Side-chain substitutions in a minibinder against a Fusarium chromo domain-containing protein

The target was a chromo domain-containing protein from Fusarium, represented by this sequence: MAANNQNNQQFEIDCFVCHRVNRRERTVEILVKWADHSEPTWEPEAVLQETADRTLYDYWSDRGGRGRATRLREYHVFRILAKGWNRGQWRFHCQWVGYSTSGDDTTWEPESKVKRIAPAAVAEWDASQAATNRASANQNAPAVNP

The modelled site spanned helix, strand and loop segments and mixed hydrophobic side chains with polar and charged ones. The binder was a 71-residue minibinder, which began as: MDEEEKEVLADRLLRLFLPGLLRGNIELYEEFFESGKADKIAEEVKKREFKNEASFARFVRKEIERLLAED

Here is the predicted structure of the unmutated complex.
Amino acid sequence: MAANNQNNQQFEIDCFVCHRVNRRERTVEILVKWADHSEPTWEPEAVLQETADRTLYDYWSDRGGRGRATRLREYHVFRILAKGWNRGQWRFHCQWVGYSTSGDDTTWEPESKVKRIAPAAVAEWDASQAATNRASANQNAPAVNP
Amino acid sequence: MDEEEKEVLADRLLRLFLPGLLRGNIELYEEFFESGKADKIAEEVKKREFKNEASFARFVRKEIERLLAED
């Protein structure tokens, strides 16, 4: 009757088997083999970057890098890490889908460019900043959402 | 994973899944959060234990699809 512990140990990712590229959307899905031996599933790269980033980076490294493995030259923003004034304009510090947060993998992009290429990421950033401002204005009002 | 960690991860995963599922429609994206659907998912994840973030993400995706199908 302690089957939860044993079954739960096997729900992890066993490995990334292969990938496929959607050339229209310039996105990647990865075929995931699950440790519990359930049927492999195709998962969005960005979700795997959130939940298993080291495995994702190792997968690309083993294949000579994401650019070589996918032939993609256009990148999607994984998340905006910061906003700042840099070289005479506002810029977003961007982490890219498929790439780590290291200084060599991230970039500071002009705000206008990020608004054009990743409007959903900018909207999310703006909403996050607006919520932070409202929380500050509430002066210690606790978050009571369940 | 405690309840606060579950809420943060669920919110992040919604932001990663929804743009594709909603075909980039920002109004529907915002409506998902403001309509209470995101709160329902937060409630559901708090009721459960997850072995890792991968299993958490699988559950969140199923919940998104269920709530969108109910519309």

All structures and effects reported here were computational predictions, and none was measured. Each round compared one mutation with the parent, meaning the best design up to that point.

Round 1 made A54M in helix 4 of the binder. The starting design had no reliable placement on the target, so A54 had no assignable contacts. Introducing the mutation increased predicted affinity, and it was carried forward. M54 packed against target I13, W34 and T51, suggesting that the long, flexible side chain reached a hydrophobic patch that alanine could not.

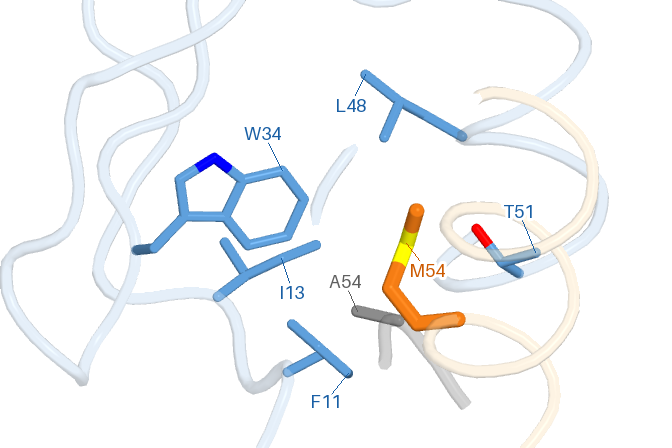
A54M with target F11, I13, W34, L48 and T51, showing the old side chain in gray, the new one in orange and target residues in blue. These views use one predicted model apiece and draw its polar contacts as dashes; the description keeps to bonds found in a majority of the models.

Round 2 made L16I in helix 1, where leucine rested on target A46 and V47. With this change, the binder was predicted to grip the target far more loosely than the parent did. It could no longer be placed reliably, perhaps because isoleucine branches next to the backbone and fitted this helical surface poorly.

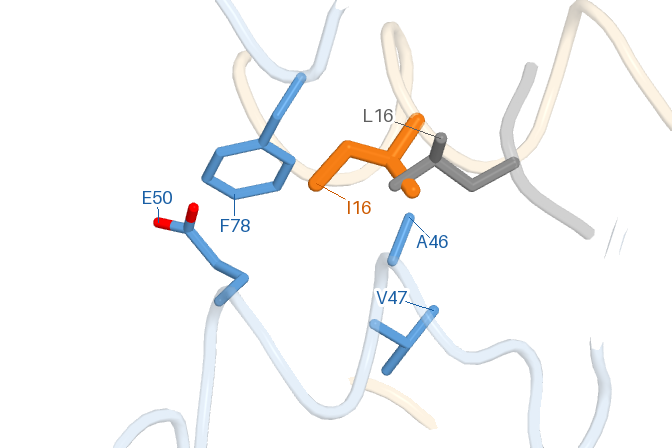
L16I with target A46, V47, E50 and F78.

Round 3 made N52V at a loop residue that only grazed target E12. Predicted affinity showed a large decline from the parent, and no dependable binding mode remained. So slight a contact did not explain the loss, although asparagine may have supported a loop conformation that valine disfavors.

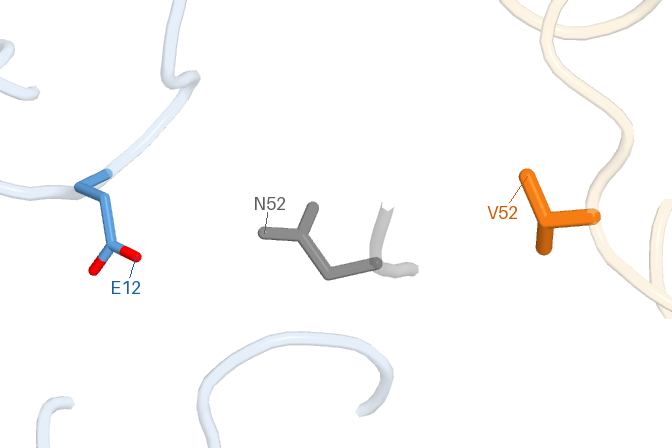
N52V laid onto the parent's pose, with target E12.

Round 4 made E53K in helix 4, where glutamate lay against target T51 and near the like charge of target E50. Predicted binding improved, and the variant became the parent. K53 kept the T51 contact and formed a salt bridge with E50, so the gain probably came from turning repulsion into attraction.

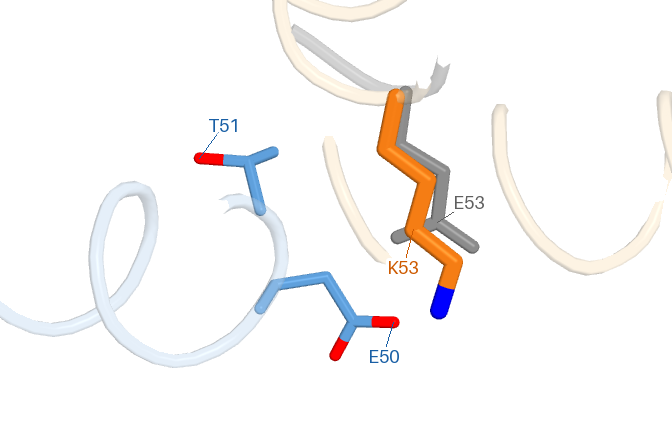
E53K with target E50 and T51.

Round 5 made E49Q at a loop position with no persistent target contact. In this variant the modelled interaction was essentially preserved, and the parent was retained. Q49 also made no lasting contact, suggesting that the negative charge here mattered little.

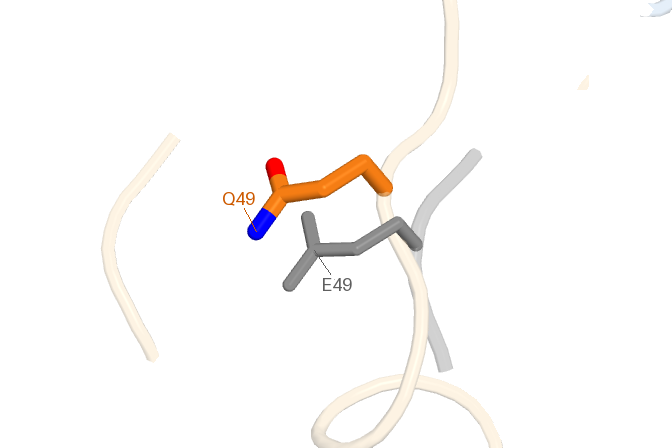
E49Q, with no target residue close enough to draw.

Round 6 made R58F in helix 4, where arginine brushed target F11. The variant was predicted to bind more weakly than the parent. F58 packed against target F11, W34 and E43, and binder M54 gained contact with F11, so added packing was no guarantee of benefit. Placing a nonpolar ring against the E43 carboxylate may have carried a desolvation cost.

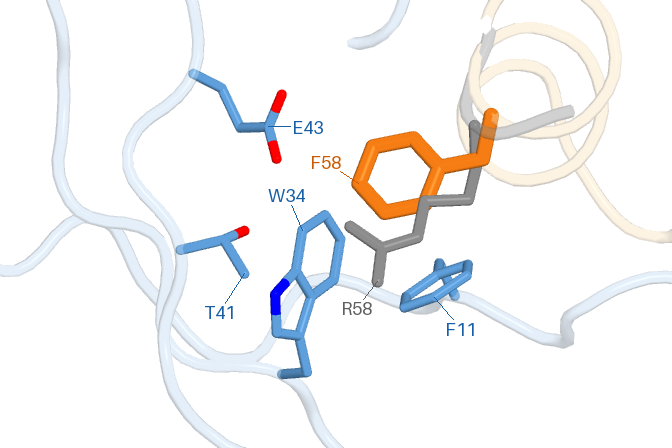
R58F with target F11, W34, T41 and E43.

Round 7 made L9N in helix 1, where leucine leaned on target E50. Introducing asparagine greatly decreased predicted affinity and left the binder's placement uncertain. A shorter, polar side chain probably gave up packing and may also have destabilized the helix.

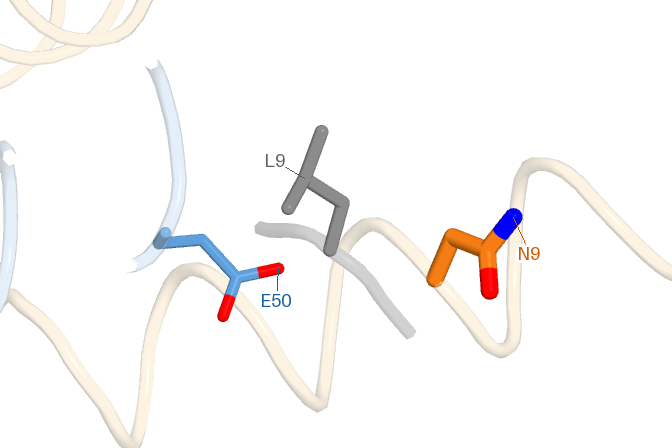
L9N laid onto the parent's pose, with target E50.

Round 8 made S55K in helix 4, at a serine without consistent target contact. Once lysine was in place, the binder was expected to hold the target more loosely than the parent did. K55 did form a salt bridge with target E12, so the contacts offered no explanation, though exposed ion pairs often contribute little.

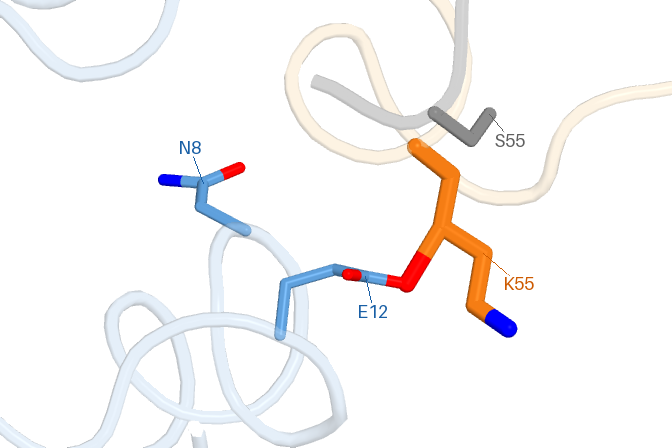
S55K with target N8 and E12.

Round 9 made R12Q in helix 1. The arginine formed salt bridges with target E50 and E124, packed against target F78 and hydrogen-bonded to its backbone, and lay near the like charge of target R79. Computed affinity fell far below that of the parent, and the binding mode became uncertain. Neutral glutamine could not form either salt bridge, which likely outweighed any relief of repulsion.

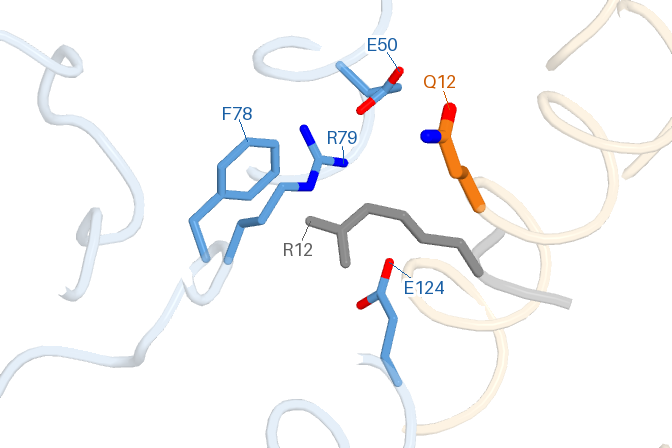
R12Q with target E50, F78, R79 and E124.

Round 10 made R58G, removing the helix 4 side chain that lightly touched target F11. Predicted binding remained comparable, and the parent was kept. Glycine also made only marginal contact with F11. The arginine thus appeared dispensable in this parent, implying that the R58F penalty came from the added ring.

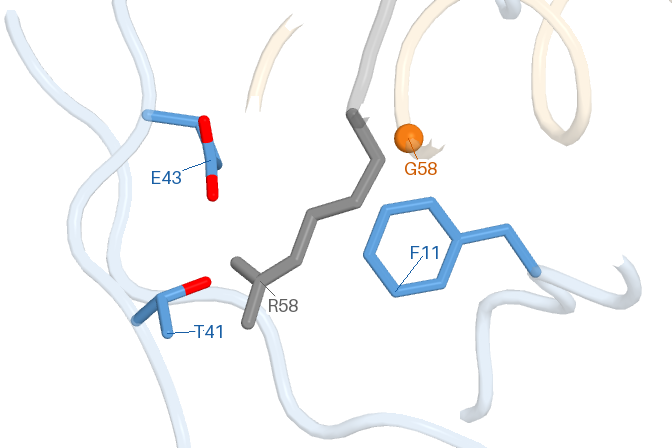
R58G with target F11, T41 and E43.

Round 11 made E49Y at the loop glutamate that had no lasting contact with the target. In this variant the predicted interaction was greatly weakened, and no reliable placement emerged. The contacts did not account for this. Because glutamine had been tolerated, aromatic bulk disturbing the loop was a likelier cause than loss of charge.

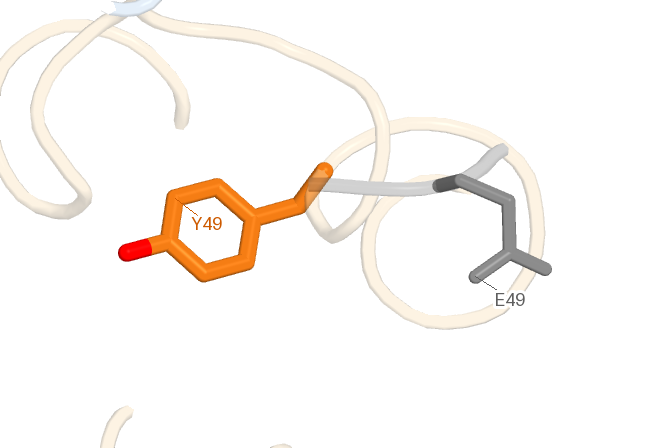
E49Y laid onto the parent's pose, with no target residue close enough to draw.

Round 12 made R12E, reversing the charge of the helix 1 residue that bridged target E50 and E124. This binder was predicted to bind far more weakly than the parent and had no well-defined position on the target. Glutamate would be expected to repel both former partners. Together with R12Q, the result pointed to a need for positive charge here.

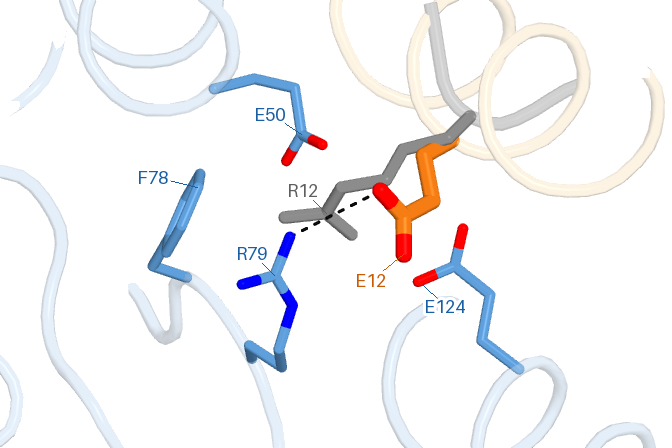
R12E with target E50, F78, R79 and E124.

Round 13 made I26D in helix 2, where isoleucine had no regular contact with the target. Introducing aspartate increased predicted affinity, and it joined A54M and E53K in the parent. D26 did not engage the target either, so the contacts left the gain unexplained. An indirect effect on the binder's own fold was possible.

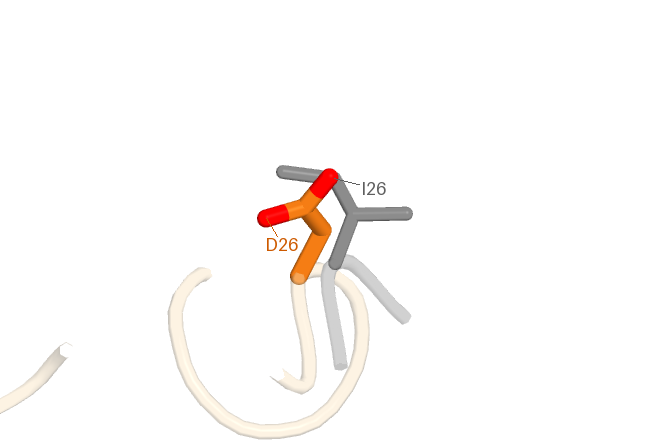
I26D, with no target residue close enough to draw.

Round 14 made L9K at the helix 1 leucine that lay against target E50. After this change, the binder was expected to grip far more loosely than the parent. It adopted a different pose, in which K9 merely grazed target N7 and did not pair with E50. As with L9N, the likely loss was leucine's nonpolar packing.

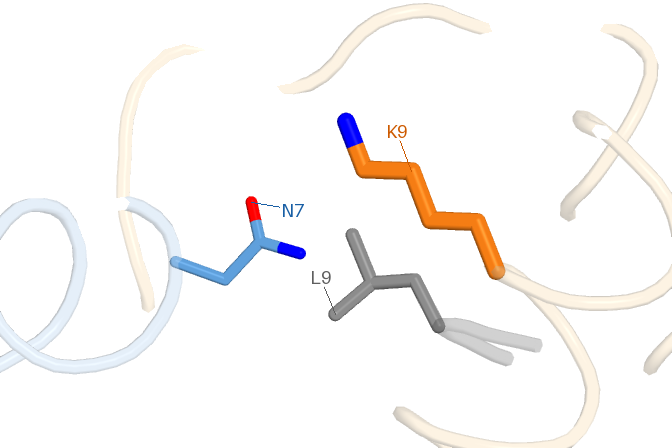
L9K with target N7, the parent laid onto the new pose.

Round 15 made F17Y in helix 1, where phenylalanine sat against target P44 and V47. Predicted binding improved greatly, and the mutation was carried forward. Y17 kept both contacts and added packing and a hydrogen bond with target E43. Elsewhere, binder L13 gained packing against target V47, while binder R12 lost its packing against target F78. The hydroxyl probably supplied a polar anchor without sacrificing the ring's fit.

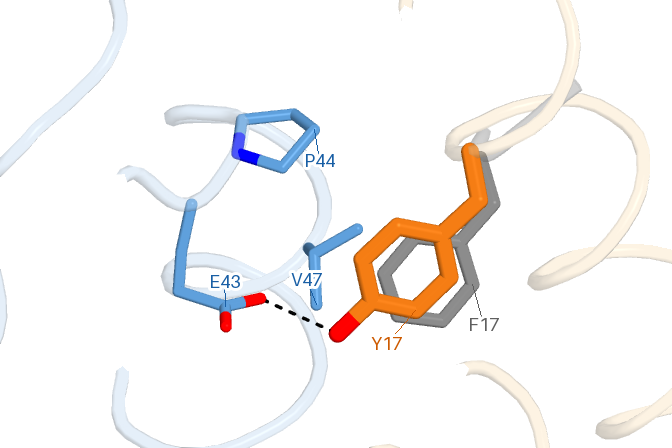
F17Y with target E43, P44 and V47.

Round 16 made A57R in helix 4, where alanine just reached target V47 and T51. In this variant the modelled interaction was greatly weakened. R57 packed against target W34, V47 and T51 and formed a salt bridge with target E43. However, binder R58 lost its packing against W34, and binder R61 lost its hydrogen bond to the backbone of target W42. The large side chain may have crowded its neighbors out of position.

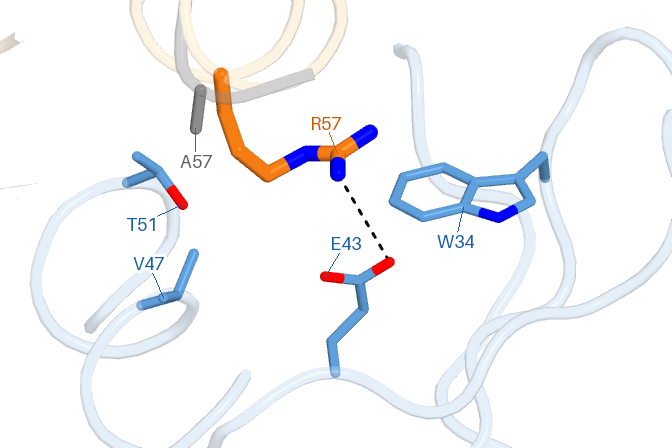
A57R with target W34, E43, V47 and T51.

The best design was the round 15 variant, which carried F17Y, I26D, E53K and A54M. It was predicted to bind far more strongly than the starting design, and its interface was modelled with confidence. Its sequence was: MDEEEKEVLADRLLRLYLPGLLRGNDELYEEFFESGKADKIAEEVKKREFKNKMSFARFVRKEIERLLAED

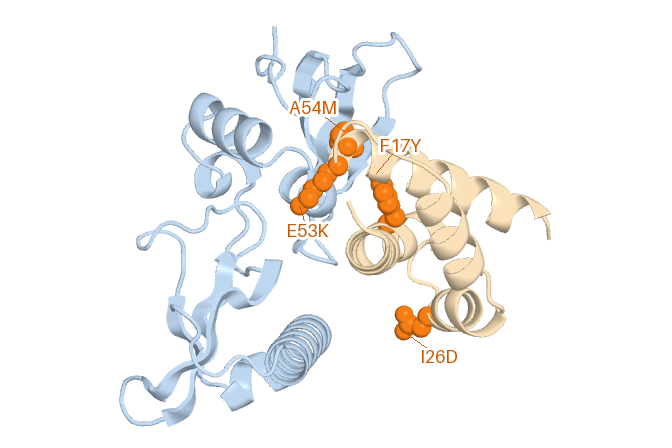
The whole final complex, with the target in pale blue, the binder in pale orange and side chains that differ from the start as orange spheres.

Overall, the predictions favored a hydrophobic center, supplied by binder helices 1 and 4, bordered by partners for the target's acidic residues. In helix 1, they favored leucine at position 9 against target E50 and at position 16 against target A46 and V47, with binder L13 also touching V47. Position 12 was best served by arginine, bridging target E50 and E124, and position 17 by an aromatic ring able to hydrogen-bond to target E43. In helix 4, they favored a positive charge at position 53 beside target E50, a long nonpolar side chain at 54 against target I13, W34, L48 and T51, and a small residue at 57. Binder R58 and R61 formed further salt bridges in the final model, with target E12 and D36 and with target E43 respectively, although R58 had been replaceable by glycine in an earlier parent and R61 was never varied.

Outside these helices, the predictions favored aspartate at binder position 26, asparagine at 52 and either glutamate or glutamine at 49. They disfavored polar or charged replacements at 9, loss of the positive charge at 12, β-branched residues at 16 and 52, aromatic rings at 49 and 58, and long basic side chains at 55 and 57, even where the mutation added contacts.